# Side-chain replacements in a nanobody against ribosomal protein bS20

The target was bS20 from Myxococcia, a protein of the small ribosomal subunit, and the binder was a 117-residue nanobody.

Target sequence: MANHKSALKRNRQNIKRREANRVLRSGMRTQLKKAREEIQKGGADWKEGEVKAAVRSLAAMAQKGILKRTTASRRISRLMKAANAS

Starting nanobody sequence: QVQLQESGGGLVQPGGSLRLSCAASGSISNIYAVGWYRQAPGKQREPVAISLMETIEVYAEPVKGRFTISRDNAQNKVYLQMNSLKPEDTAVYYCWLLGKITMRDSWGQGTQVTVSS

Predicted structure:
Amino acid sequence: MANHKSALKRNRQNIKRREANRVLRSGMRTQLKKAREEIQKGGADWKEGEVKAAVRSLAAMAQKGILKRTTASRRISRLMKAANAS
Amino acid sequence: QVQLQESGGGLVQPGGSLRLSCAASGSISNIYAVGWYRQAPGKQREPVAISLMETIEVYAEPVKGRFTISRDNAQNKVYLQMNSLKPEDTAVYYCWLLGKITMRDSWGQGTQVTVSS
């Protein structure tokens, strides 16, 4: 059913979506690095600071469907455990 | 300062199930997080199951697939369904809440769960 023009539009939208998702994943990786560094300093609180920002980022990515909910849940769980122990 | 009261703890055989309930004295809608921690003898209190921003549930690895957190915002209650219980699940279980506006923790007094033959 799709004609040539519809196929081109769908391809353009797919490319834009992949680019936006790449930017979001890069930002998430940066936020995760900052959170891990904060935990290594000790006294981190997952409810504040860089660990909170990482938790919010992972949850937001899961809500947008960019990250599987199970993956986000697992990563957040590990962050909370590490911060709680520090 | 929301007050929390747990119930539903007790003695159960390995492989059994328990359902913990937590009644909150105030609204649990639009909060940052609510859920369950546990503390086994001689160990640190640790998160077990947390409902974050009403969007995602987070589970500790040892309980994943066996425990399920749920909530009833209308009745201001939080539940923990614990299936396939193991002796290592023996602990005091605490209801916990973090308010979005106050950013202060609220803790229940805890309910004992003992898994033993």

The site lay mostly on the target's helices, from Lys52 to Asn84, with Trp46 and Lys47 in a loop. It mixed basic and polar side chains with nonpolar ones. Residues are numbered sequentially along each chain, without an antibody numbering scheme.

All structures and outcomes here were computed, and none was tested experimentally. Each mutant was made from and compared with the baseline, the best design up to that point.

## Mutant 1: p.Ile56Lys

Lysine replaced Ile56 in the binder's CDR2, the second of its three variable loops. The starting design had no dependable placement on the target, so the isoleucine's contacts were unknown. Relative to the baseline, the replacement was predicted to be detrimental to binding. The mutant could not be placed reliably either, leaving no contacts to explain the result.

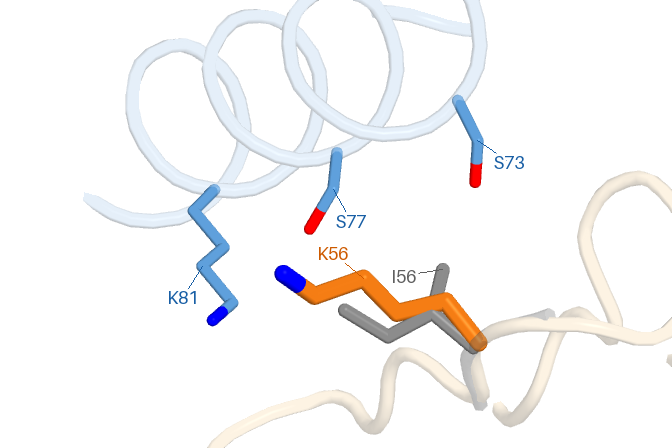
Binder p.Ile56Lys, with the old binder laid onto the new pose, showing the old side chain in gray, the new one in orange, and target Ser73, Ser77 and Lys81 in blue. Only one of the repeated predictions is pictured each time, with dashes for its possible hydrogen bonds; the discussion ignores those that don't recur across predictions.

## Mutant 2: p.Tyr32Ile

Binder Tyr32 in CDR1, whose partners were likewise unknown, became isoleucine. This yielded a binder expected to grip the target less firmly than the baseline. Its position remained uncertain, so the cost of losing the aromatic ring could not be traced to a contact.

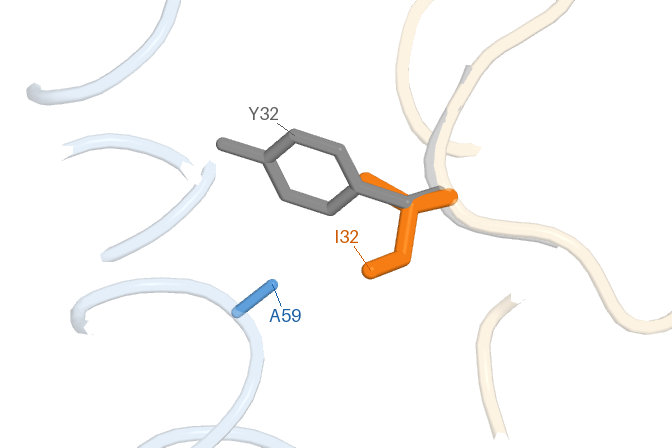
Binder p.Tyr32Ile near target Ala59, with the old binder laid onto the new pose.

## Mutant 3: p.Ile56Leu

Binder Ile56, still without assignable contacts, became its isomer leucine. The replacement was predicted to favor complex formation, and this mutant became the baseline.

The nanobody now took a defined position, with Leu56 against target Ala59, Ala62, Arg69 and Ala72. Alanines leave shallow nonpolar hollows on helices. Leucine branches one carbon farther from the backbone than isoleucine and may have fitted this surface better, without bringing a positive charge near Arg69 as lysine would.

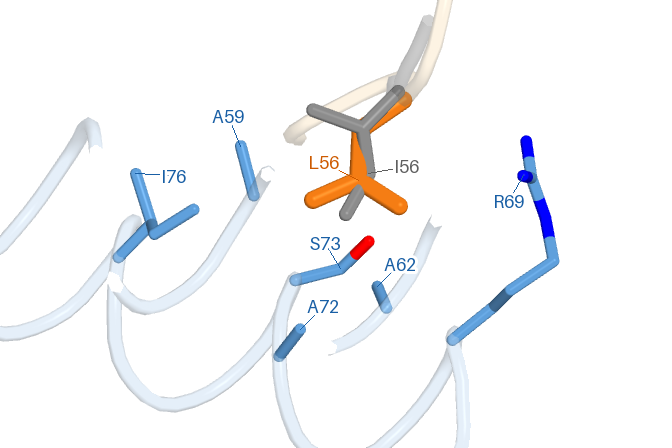
Binder p.Ile56Leu among target Ala59, Ala62, Arg69 and Ala72.

## Mutant 4: p.Tyr32Gln

Glutamine replaced binder Tyr32, which in the new baseline rested against target Trp46, Lys52 and Arg56. The change was computed to be strongly detrimental to binding. The defined pose disappeared, perhaps because a flexible amide could not supply the broad face that a ring offers to tryptophan and long basic side chains.

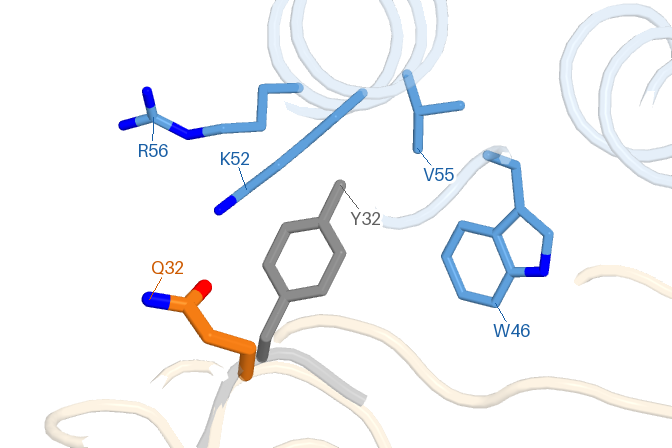
Binder p.Tyr32Gln laid onto the earlier pose, beside target Trp46, Lys52, Val55 and Arg56.

## Mutant 5: p.Tyr32Lys

The same tyrosine, touching target Trp46, Lys52 and Arg56, became lysine. The resulting binder was modelled as gripping far less firmly than the baseline and had no trustworthy placement. Besides removing the ring, the replacement probably set a positive charge beside two others.

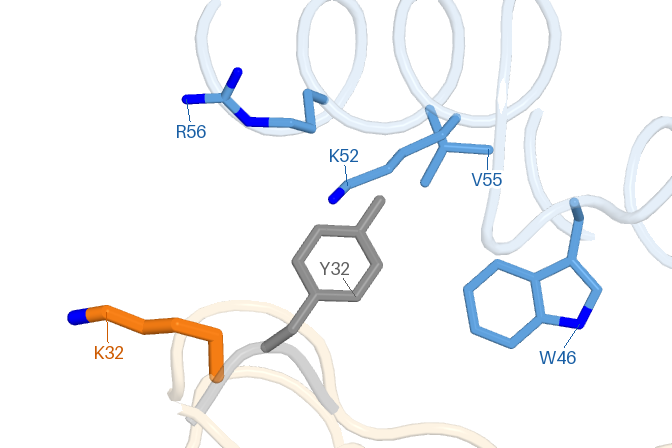
Binder p.Tyr32Lys laid onto the earlier pose, beside target Trp46, Lys52, Val55 and Arg56.

## Mutant 6: p.Asp105Glu

Binder Asp105 in CDR3, which lay against target Lys47 and formed a salt bridge with it, became glutamate. This was predicted to disfavor complex formation strongly, and no reliable pose remained. Since the charge was preserved, the extra methylene may have upset the local geometry.

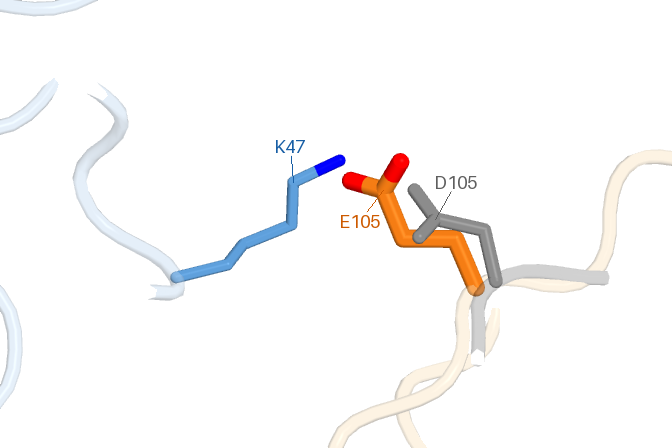
Binder p.Asp105Glu laid onto the earlier pose, beside target Lys47.

## Mutant 7: p.Leu52Tyr

Tyrosine replaced binder Leu52 in CDR2, which touched target Val55 and Ile76. Relative to the baseline, the replacement was expected to be very harmful to binding. The nanobody's position became uncertain, suggesting that a large ring with a polar tip did not suit this aliphatic patch.

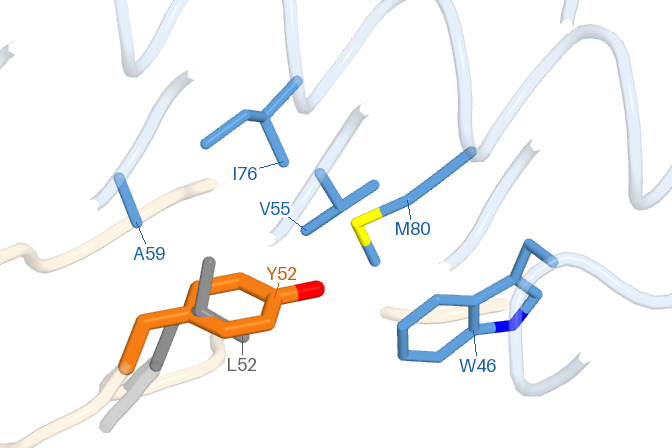
Binder p.Leu52Tyr with target Trp46, Val55, Ala59, Ile76 and Met80.

## Mutant 8: p.Asp105Tyr

Binder Asp105, the salt-bridge partner of target Lys47, became tyrosine. The mutant's predicted grip was much weaker than the baseline's, and its contacts could not be assigned. Tyrosine removed the charge, but glutamate had kept it and also fared badly, so aspartate's compact shape may have mattered.

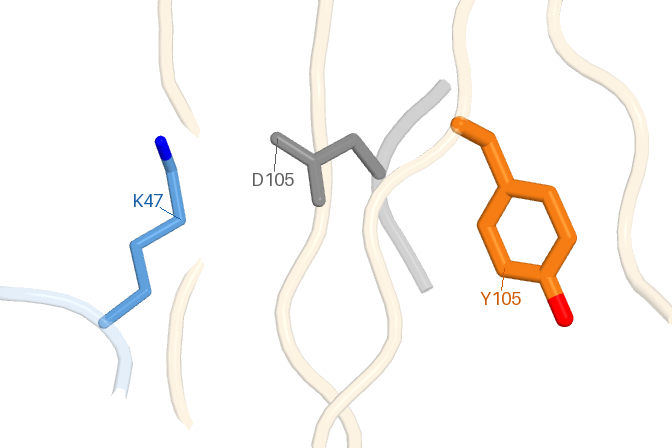
Binder p.Asp105Tyr with target Lys47.

## Mutant 9: p.Tyr32Arg

Arginine replaced binder Tyr32, the neighbor of target Trp46, Lys52 and Arg56. In the model, this greatly disfavored complex formation and left no settled pose. Arginine has a flat end that can stack, but it is positively charged. With isoleucine, glutamine and lysine also falling short, loss of the aromatic ring was the simplest shared explanation.

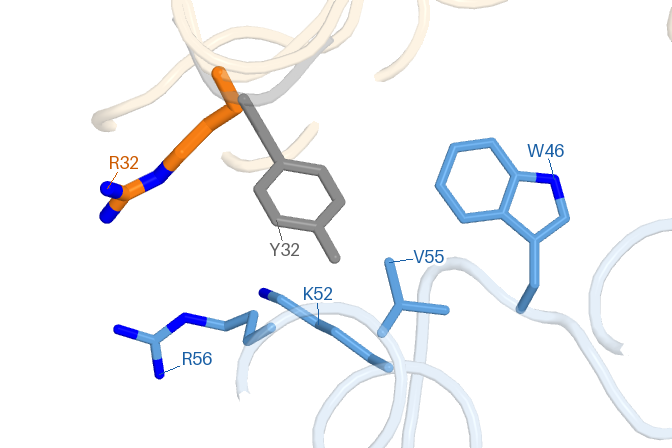
Binder p.Tyr32Arg laid onto the earlier pose, beside target Trp46, Lys52, Val55 and Arg56.

## Mutant 10: p.Met103Asp

Binder Met103 in CDR3, which leaned on target Lys52, became aspartate. The replacement was predicted to be beneficial for binding and joined Leu56 in the baseline.

Asp103 made no lasting contact with the target. Binder Arg45 also lost a backbone hydrogen bond to target Asn84, and binder Asp105 lost its close packing against target Lys47. The contacts therefore did not explain the gain, though longer-range attraction to a basic target was a plausible cause.

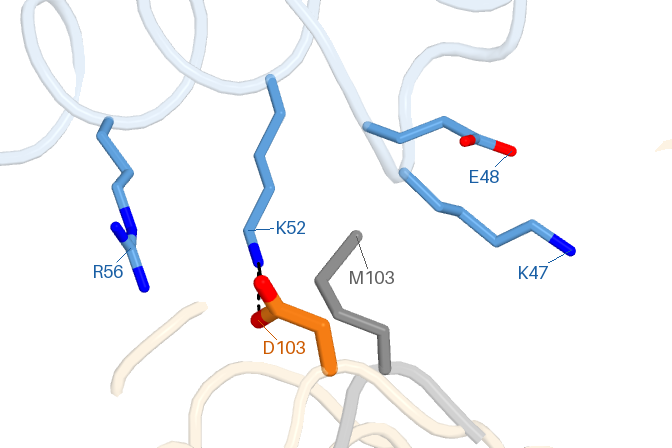
Binder p.Met103Asp with target Lys47, Glu48, Lys52 and Arg56.

## Mutant 11: p.Val58Thr

Threonine replaced binder Val58 in CDR2, which sat against target Ile76 and Ser77. This gave a binder computed to hold the target far less firmly than the baseline, with no dependable pose. Threonine has nearly valine's shape but swaps a methyl for a hydroxyl, which was probably costly to bury against Ile76.

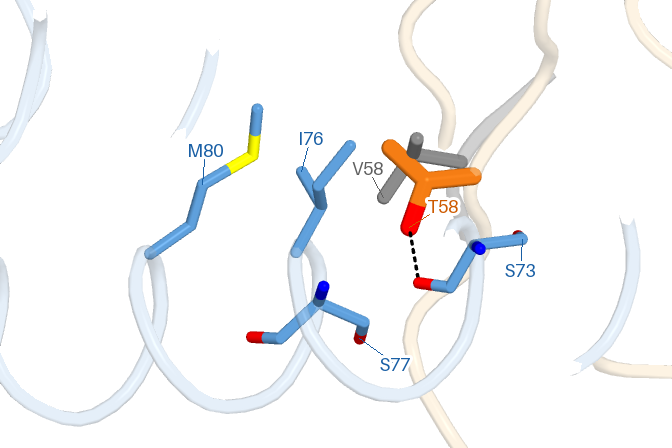
Binder p.Val58Thr with target Ser73, Ile76, Ser77 and Met80.

## Mutant 12: p.Leu52Thr

Binder Leu52, which in this baseline touched target Trp46 as well as Val55 and Ile76, became threonine. The change was expected to disfavor complex formation severely. The nanobody could no longer be placed with confidence, perhaps because a shorter, more polar side chain left the hydrophobic patch poorly covered.

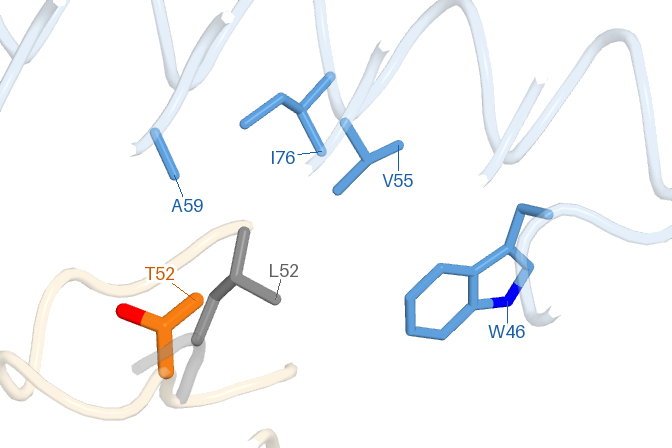
Binder p.Leu52Thr laid onto the earlier pose, beside target Trp46, Val55, Ala59 and Ile76.

## Mutant 13: p.Leu52Met

Methionine replaced the same leucine, next to target Trp46, Val55 and Ile76. Relative to the baseline, it was predicted to be highly detrimental to binding.

Met52 kept those partners. Elsewhere, binder Tyr37 gained contact with target Trp46, while binder Ile50 lost contact with target Met80. These modest shifts did not readily explain so large a loss. Taken with tyrosine and threonine, the result suggested that leucine's particular shape mattered beyond its hydrophobicity.

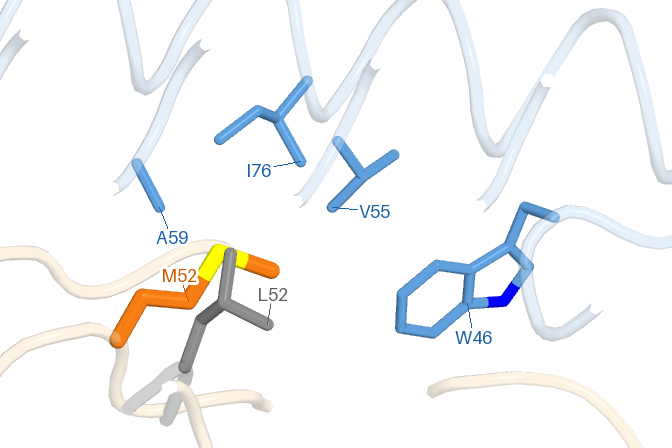
Binder p.Leu52Met with target Trp46, Val55, Ala59 and Ile76.

## Mutant 14: p.Leu98Gln

Binder Leu98 in CDR3, which only grazed target Lys47 and Lys52, became glutamine. The resulting binder was predicted to grip more firmly, and Gln98 was carried forward with Leu56 and Asp103.

Gln98 formed hydrogen bonds to the backbone of target Lys47 and to target Lys52. An amide can both donate and accept hydrogen bonds, so it probably made use of polar groups that leucine could not engage.

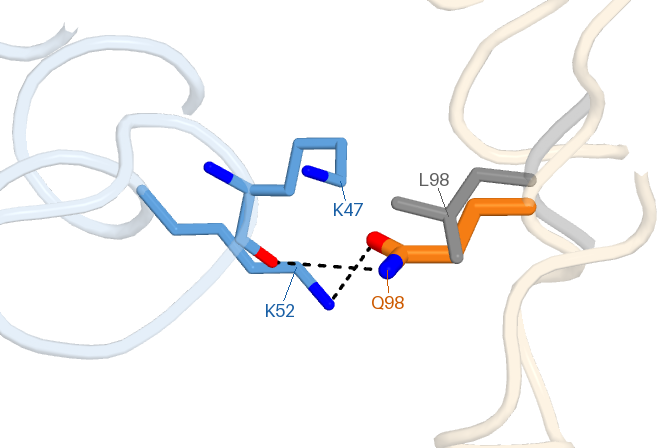
Binder p.Leu98Gln with target Lys47 and Lys52.

## Mutant 15: p.Ile101Arg

Arginine replaced binder Ile101, a CDR3 residue with no persistent target partner. The change left predicted complex formation essentially unaffected and was not kept. Arg101 found no regular partner either, so the position probably lay too far from the interface to matter much.

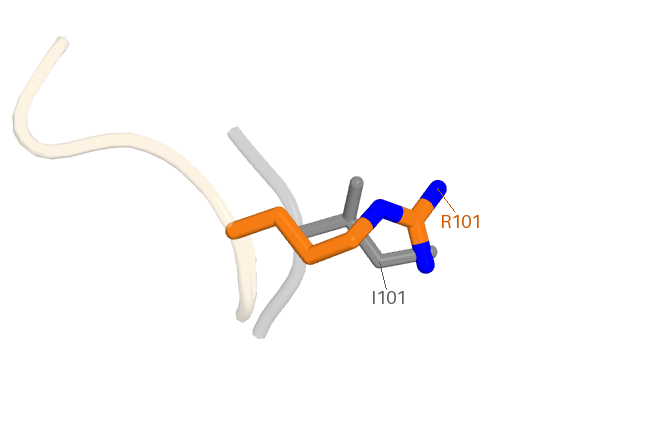
Binder p.Ile101Arg, with no target residue close enough to be drawn.

## Mutant 16: p.Val58Phe

Binder Val58, now touching target Ser73, Ile76 and Ser77, became phenylalanine. The replacement was modelled as detrimental to binding, and the baseline stood.

Phe58 kept those partners and reached target Met80. Binder Tyr32 gained a hydrogen bond to the backbone of target Trp46 and contact with target Val55, and binder Leu56 reached target Ser73. However, target Trp46 lost its hydrogen bond with binder Tyr37 and its contact with binder Ile50, and binder Pro47 parted from target Asn84. The larger ring apparently shifted the interface, and the new contacts did not repay the cost.

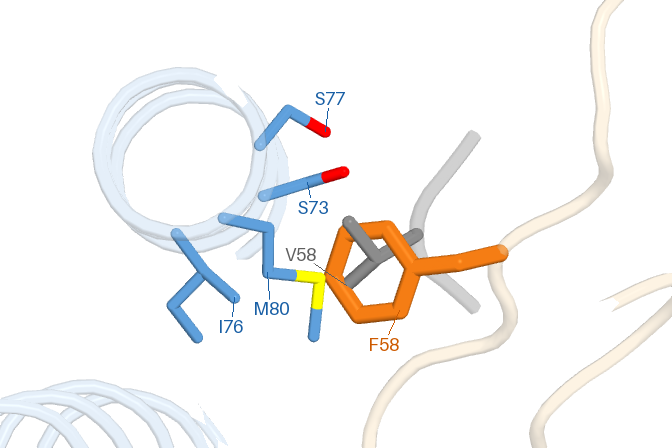
Binder p.Val58Phe with target Ser73, Ile76, Ser77 and Met80.

## Mutant 17: p.Lys100Arg

Binder Lys100 in CDR3, which made no sustained target contact, became arginine. This binder was expected to grip about as firmly as the baseline and was not adopted. Arg100 also lacked a steady partner. The salt bridge between binder Asp105 and target Lys47 disappeared without evident cost, suggesting that the bridge alone did not explain the sensitivity of position 105.

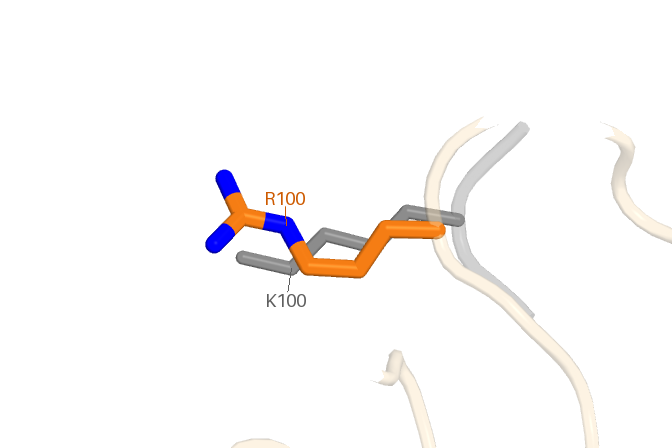
Binder p.Lys100Arg, with no target residue near enough to be shown.

## The resulting design: p.Ile56Leu/p.Leu98Gln/p.Met103Asp

The best design overall was mutant 14. Its predicted binding was far better than that of the starting nanobody, although its interface was modelled with only moderate confidence.

Final nanobody sequence: QVQLQESGGGLVQPGGSLRLSCAASGSISNIYAVGWYRQAPGKQREPVAISLMETLEVYAEPVKGRFTISRDNAQNKVYLQMNSLKPEDTAVYYCWLQGKITDRDSWGQGTQVTVSS

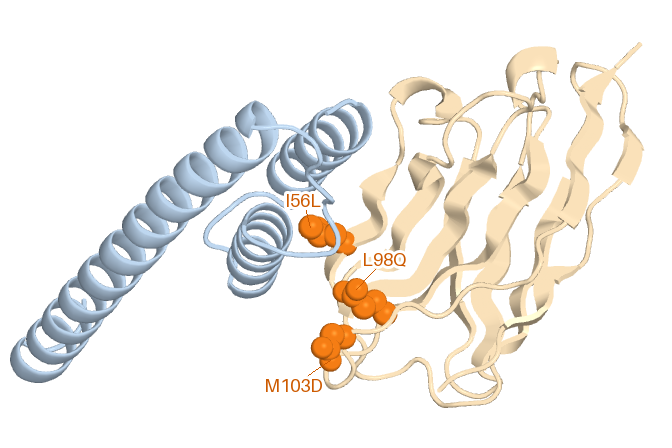
The whole final complex, with the target in pale blue, the binder in pale orange and the side chains of p.Ile56Leu/p.Leu98Gln/p.Met103Asp as orange spheres.

## What this target wanted from a binder

The predictions favored closely fitting aliphatic side chains in CDR2. Binder Leu56 covered the target's alanine-rich patch, Leu52 met target Val55, Ala59 and Ile76, and Val58 met target Ser73, Ile76 and Ser77. Around them, binder Thr55, Glu57 and Tyr59 made backbone hydrogen bonds to target Arg69, Ser73 and Ser77, respectively, though these positions were never varied.

Toward the target's loop, the predictions favored aromatic Tyr32, hydrogen-bonding Gln98 and short, acidic Asp105 on the binder, with aspartate preferred to methionine at 103 despite its lack of a steady partner. Binder Tyr37, Ile50 and Trp96, also untested, joined Tyr32 around target Trp46. Positions 100 and 101 tolerated arginine without benefit.

The predictions argued against removing the ring at binder position 32, placing lysine at 56, adding polarity or bulk at 52 or 58, and enlarging 105. Even conservative replacements, such as methionine for Leu52 or glutamate for Asp105, carried large predicted costs.